# Nanobody changes against a glycoside hydrolase family protein

Target, a glycoside hydrolase family protein from Pseudomonadota: MKPGAIHFGTTEGVKVGDKTTPVRALIRLRADAAEKEVALRRCFGDVKLYQREWDAFVGLAHNAGATSVCMNNERTGPSTIVQRLQANDHKGACEAILLYDRAGQVNKPQDRCSHPDNRTCRGVWTDRQRLRAMCLGEPMP

Starting nanobody (VHH), the binder: DVQLVESGGGLVQPGGSLRLSCAASESISGILFIAWYRQGPGEQRELVAVILNAGIERYADSVKGRFTISRDNAKNMVYLLMSNLRPEDTAVYYCNRGKPFPWGQGTQVTVSS

The site spans helical stretches of the target, including R42 to F44 and V82 to A87, and loop residues such as V47, M71 and T76 to P78. Numbering runs sequentially along each chain, not by an antibody scheme. All structures here are modeled, so every effect on binding is a prediction rather than a measurement.

Each variant changes a binder residue and is compared with the baseline, the best design up to that point.

## Variant 1: L32F

What happens when leucine 32 in CDR1 becomes phenylalanine?

Result: The variant ranks far worse. L32 nestles against the target's F44, V47, V82, L85 and Q86, and its backbone hydrogen bonds to Q86. With F32, the binder cannot be placed reliably. The rigid ring is probably too bulky for this mostly hydrophobic pocket.

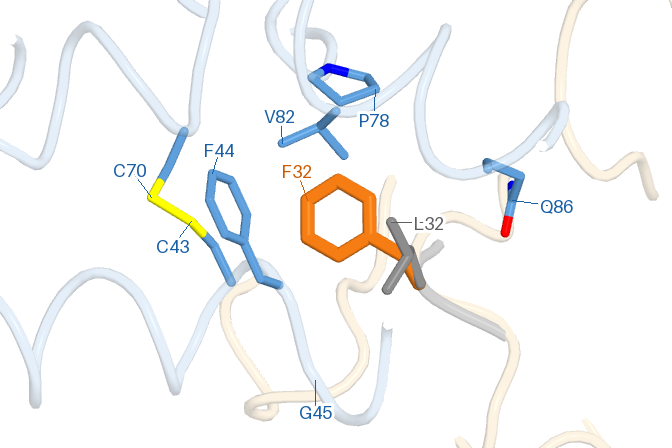
L32F overlaid on the earlier pose, with the old side chain gray, the new one orange, and target residues including F44, V82 and Q86 blue. Dashes in these pictures mark polar contacts in a single prediction; the text counts only contacts that most of the models share.

## Variant 2: F33A

How does alanine compare with phenylalanine at CDR1 position 33?

Result: The change is expected to hurt badly. F33 lies against the target's P78, V82, Q83 and Q86, with a backbone hydrogen bond to Q86. The alanine variant has no dependable binding mode, presumably because a methyl group cannot cover the same surface.

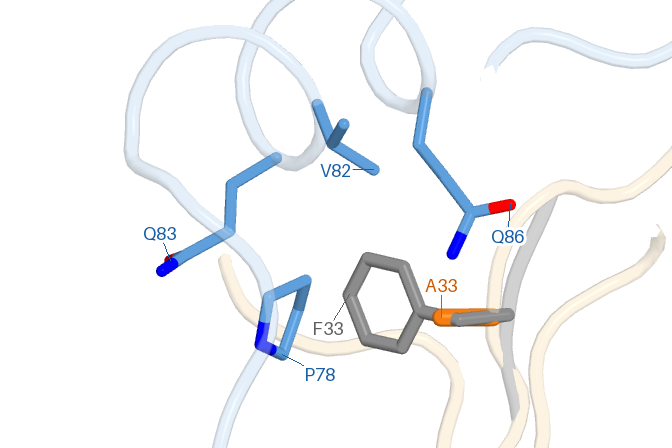
F33A overlaid on the earlier pose, with target P78, V82, Q83 and Q86.

## Variant 3: Y59P

What does proline do in place of tyrosine 59 in CDR2?

Result: The ranking is about the same, and the change is not kept. Y59 only grazes the target's T76, whereas P59 makes a backbone hydrogen bond to it. That bond brings no evident net gain.

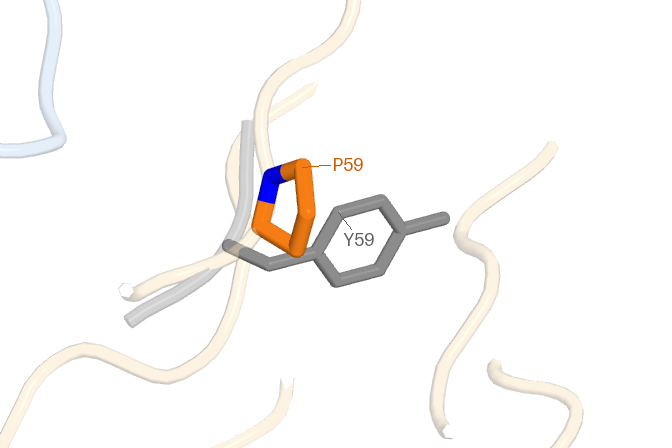
Y59P, with no target residue near enough to be drawn.

## Variant 4: L52I

How does the design fare when CDR2's leucine 52 becomes its isomer, isoleucine?

Result: It ranks worse. I52 keeps leucine's contacts with the target's C43 and M71 and adds P78. Binder R58 gains target R75, while binder L47, in the framework, loses target T76. The contacts give no clear cause, though branching next to the backbone may fit less comfortably here.

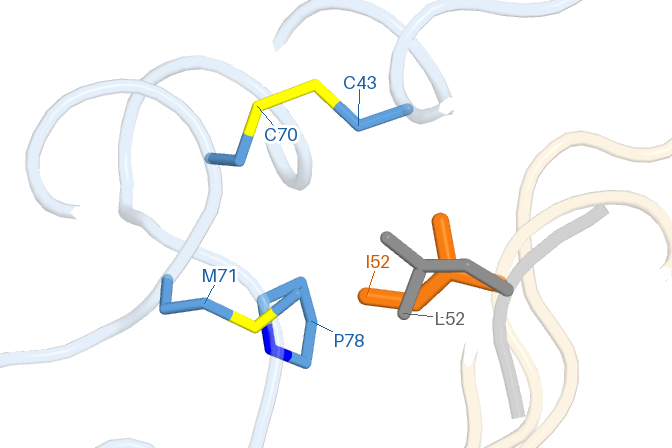
L52I with target C43, C70, M71 and P78.

## Variant 5: Y59H

What does histidine do in place of tyrosine 59?

Result: This variant ranks better and becomes the baseline. A glancing contact with target T76 turns into a backbone hydrogen bond. Binder V50 also meets target G77, while binder R58 leaves T76. Proline makes a backbone bond to T76 without benefit, so that bond alone does not explain the gain.

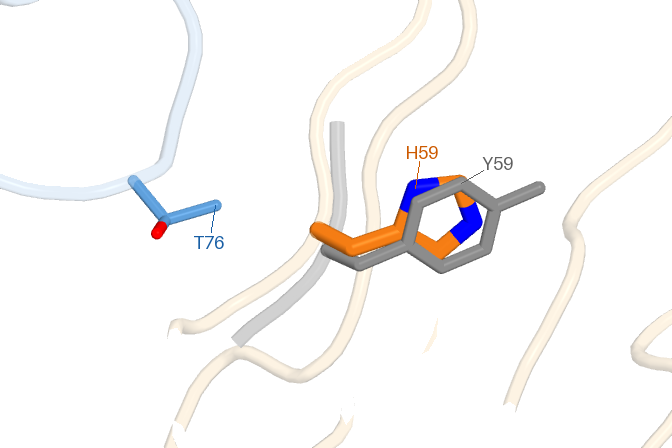
Y59H with target T76.

## Variant 6: F101V

What follows from replacing phenylalanine 101 in CDR3 with valine?

Result: A much worse ranking follows. F101 rests on the target's Q86 and A87, but V101 holds no lasting contact, and neighboring binder P100 loses A87 too. Losing both residues' contacts plausibly loosens CDR3 from this helix.

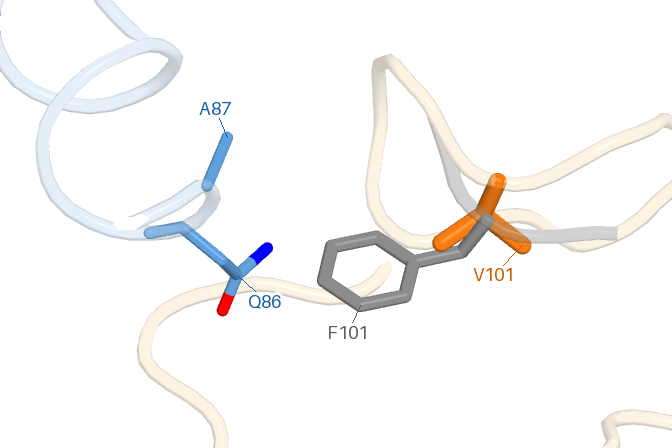
F101V with target Q86 and A87.

## Variant 7: F33A

How does alanine at position 33 fare with H59 present?

Result: Again it ranks far worse. The baseline's ring still covers the target's P78, V82, Q83 and Q86, and without it the binder's placement is uncertain. H59 evidently cannot compensate.

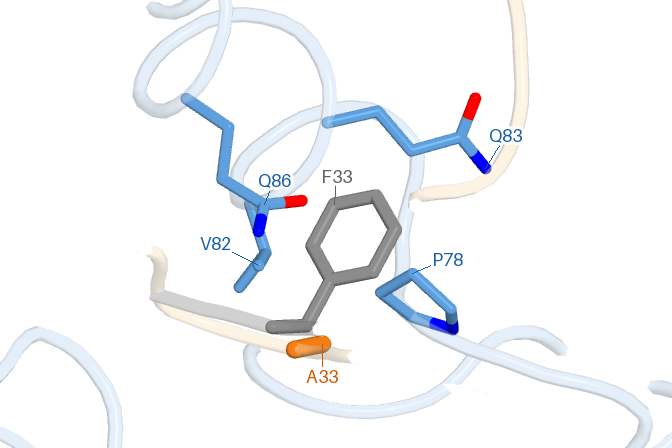
F33A with target P78, V82, Q83 and Q86.

## Variant 8: I56M

What is the effect of methionine in place of isoleucine 56 in CDR2?

Result: The change is expected to help and joins H59 in the baseline. I56 contacts the target's R42, C43 and M71. M56 keeps R42 and M71, trades C43 for C70, and forms a backbone-to-backbone hydrogen bond with R42.

Binder N53 now meets target F44 and hydrogen bonds to the backbone of target D46, and binder A60 reaches target T76. Binder L32 stops packing against target Q86, and binder F101 loses target A87. The flexible, unbranched methionine may let CDR2 settle more closely.

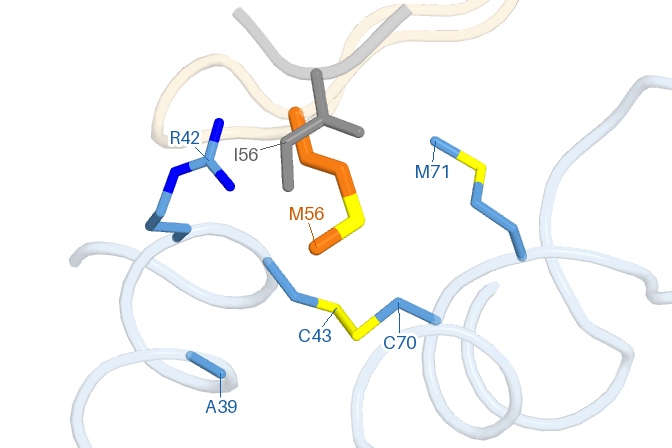
I56M with target A39, R42, C43, C70 and M71.

## Variant 9: F33D

What happens with aspartate at position 33?

Result: The design ranks far worse. The ring's contacts with target P78, V82, Q83 and Q86 give way to a complex that cannot be modeled with confidence. A short, charged side chain is likely a poor match for the nonpolar proline and valine.

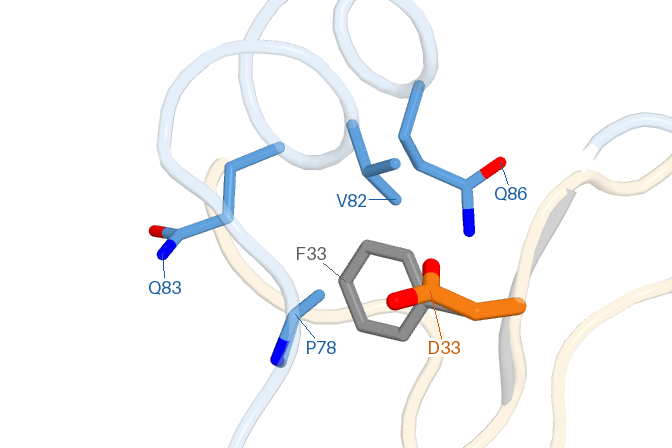
F33D overlaid on the earlier pose, with target P78, V82, Q83 and Q86.

## Variant 10: G30N

How does asparagine compare with glycine at CDR1 position 30?

Result: The two rank about level, so glycine stays. G30 brushes the target's V47, and N30 brushes both D46 and V47. The position seems too peripheral for the added amide to matter.

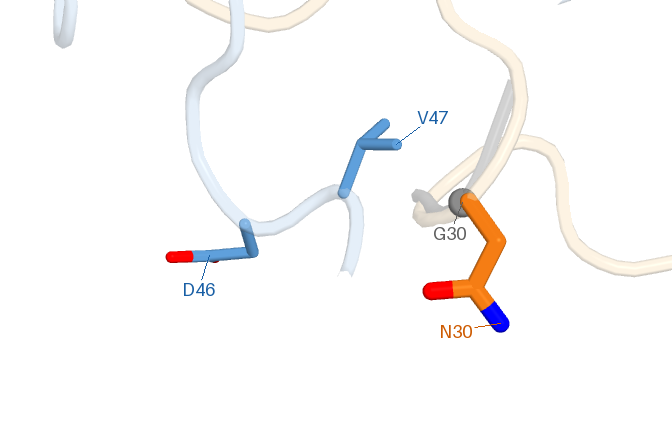
G30N with target D46 and V47.

## Variant 11: F33Y

What happens with tyrosine at position 33?

Result: Little change is predicted, and F33 remains. Y33 preserves the contacts with target P78, V82, Q83 and Q86, along with the backbone hydrogen bond to Q86. Taken with alanine and aspartate, this suggests that the aromatic ring matters and the hydroxyl is merely tolerated.

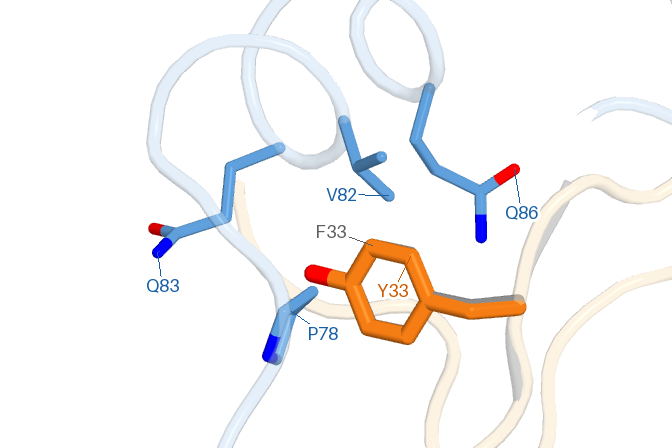
F33Y with target P78, V82, Q83 and Q86.

## Variant 12: V50A

What follows when valine 50 in CDR2 becomes alanine?

Result: The variant ranks much worse. V50 sits against the target's M71 and G77, while A50 scarcely reaches M71. Binder F33 shifts toward M71 and G77, losing target V82 and Q86, hydrogen bond included, although binder L32 regains packing with Q86. Valine probably fills a space that keeps F33 in position.

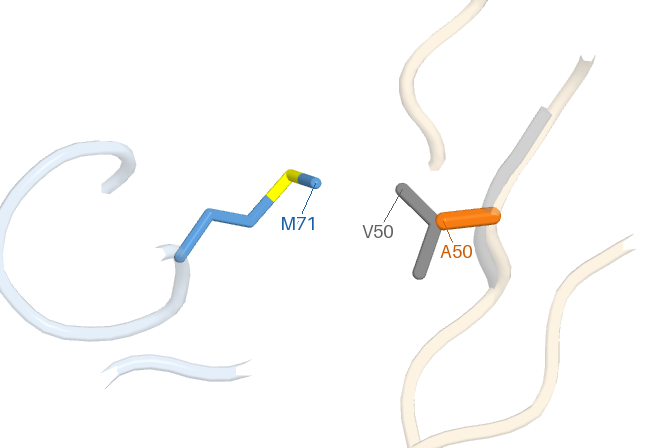
V50A with target M71, the old binder overlaid on the new pose.

## Variant 13: A54G

What is the effect of glycine in place of alanine 54 in CDR2?

Result: The design ranks better, and G54 is carried forward with M56 and H59. A54 leans on the target's R42, whereas G54 and its binder neighbor G55 both form backbone-to-backbone hydrogen bonds with it. Glycine's conformational freedom may let the loop turn to make these bonds.

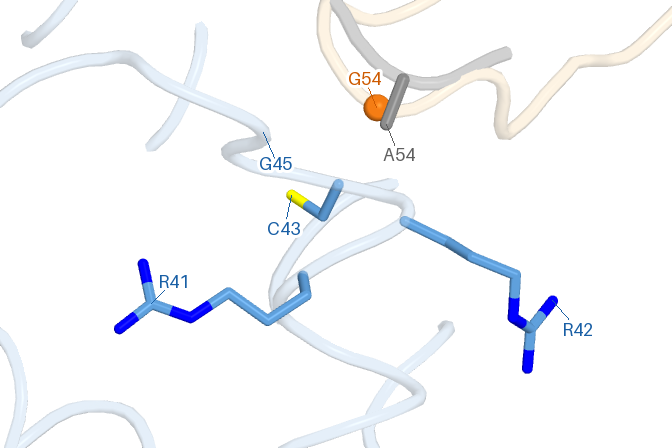
A54G with target R41, R42, C43 and G45.

## Variant 14: F101D

How does aspartate fare at CDR3 position 101?

Result: It ranks about the same and is not adopted. In this baseline F101 contacts only target Q86, and D101 makes no persistent contact. The contrast with F101V may arise because F101 has already lost target A87, and because binder P100 loses nothing this time. The baselines differ, so this does not show that aspartate suits the position better than valine.

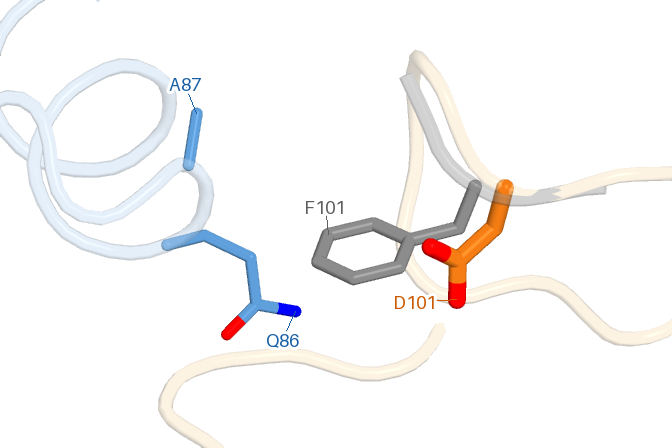
F101D with target Q86 and A87.

## Variant 15: V50S

What follows when valine 50 becomes serine?

Result: The change is expected to hurt. S50 gives up target G77 and only skims target M71. Binder F33 again moves toward G77 and loses its packing with target V82 and Q86, while binder L47 loses G77. As with alanine, a smaller side chain appears to leave F33 unsupported.

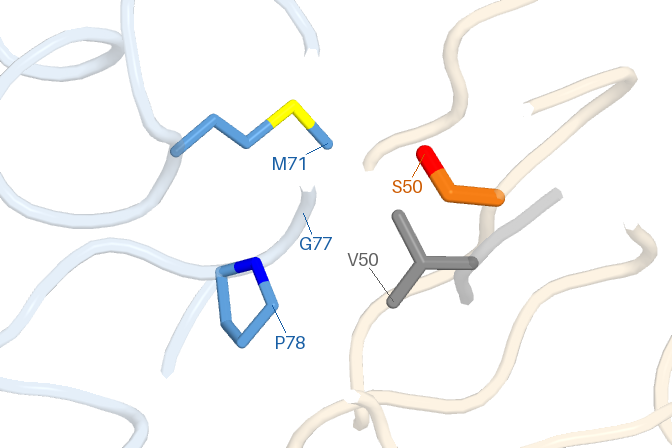
V50S with target M71, G77 and P78.

## Variant 16: G55S

How does serine compare with glycine at CDR2 position 55?

Result: The ranking hardly moves, and G55 stays. Both residues make the backbone-to-backbone hydrogen bond with target R42. That bond needs no side chain, which may be why a small one makes so little difference.

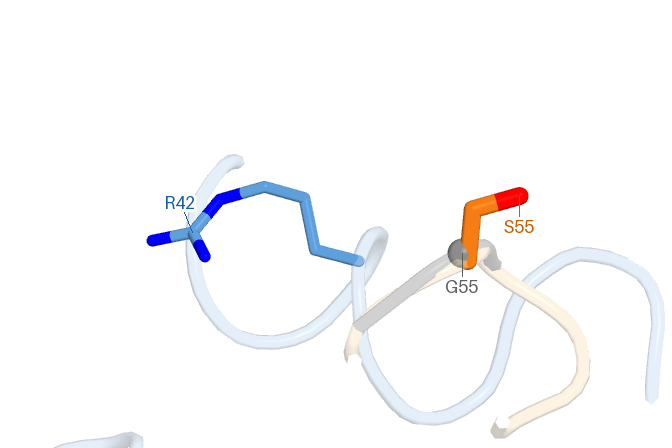
G55S with target R42.

## Variant 17: L32D

What happens with aspartate at CDR1 position 32?

Result: This variant ranks far worse. L32 fits among the target's F44, V47, V82 and L85 and bonds through its backbone to Q86, but D32 yields no trustworthy arrangement. Burying a charge there is probably costly. Together with L32F, this suggests the pocket selects for both shape and hydrophobicity.

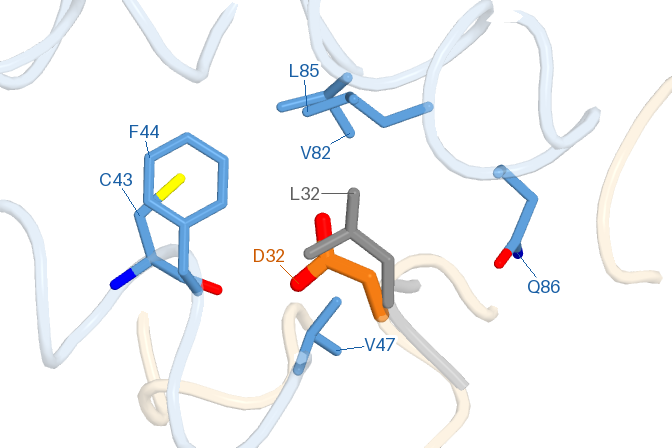
L32D overlaid on the earlier pose, with target C43, F44, V47, V82, L85 and Q86.

## Variant 18: L52F

How does phenylalanine fare at CDR2 position 52?

Result: It ranks about even with leucine, which is retained. F52 keeps the target's C43 and M71 and adds C70 and V82. Binder R58 gains a hydrogen bond to target T67, and binder F101 regains target A87. However, binder L47 and V50 lose target G77, and binder M56 loses C70. The gains and losses seem to cancel.

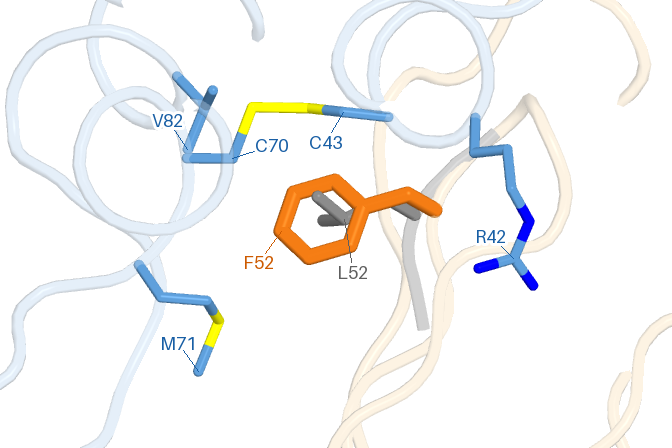
L52F with target R42, C43, C70, M71 and V82.

## The final design

The best design carries A54G/I56M/Y59H, all in CDR2. It ranks far better than the start, and its interface is predicted with confidence.

Final sequence: DVQLVESGGGLVQPGGSLRLSCAASESISGILFIAWYRQGPGEQRELVAVILNGGMERHADSVKGRFTISRDNAKNMVYLLMSNLRPEDTAVYYCNRGKPFPWGQGTQVTVSS

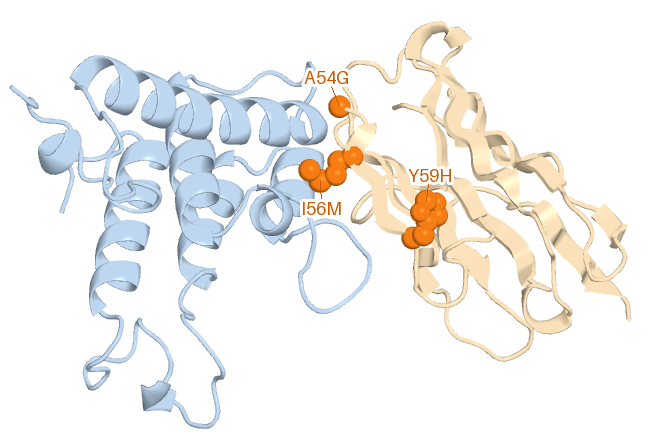
The whole final complex, with the target pale blue, the binder pale orange, and side chains that differ from the start as orange spheres.

## What this target wants from a binder

The predictions favor a hydrophobic anchor in CDR1. Binder position 32 does best as leucine, set among the target's F44, V47, V82 and L85. Position 33 calls for phenylalanine or tyrosine over the target's P78, V82 and Q83. Both positions hydrogen bond through their backbones to target Q86. Binder V50, against target M71 and G77, appears to brace this anchor.

In CDR2, the models favor a close backbone fit to target R42, with glycine at 54, glycine or serine at 55, and methionine at 56 reaching target C70 and M71. Binder N53 adds hydrogen bonds to the backbone of target C43 and D46. Position 52 accepts leucine or phenylalanine. Histidine is favored at 59, though it is not among the final design's main contacts and the reason remains unclear.

In CDR3, binder R97, P100 and F101 meet the target's Q86 and A87, and the value of the ring at 101 seems to depend on the rest of the design.

The predictions argue against aspartate at 32 or 33, phenylalanine at 32, alanine at 33, smaller side chains at 50, isoleucine at 52 and, in the setting tested, valine at 101.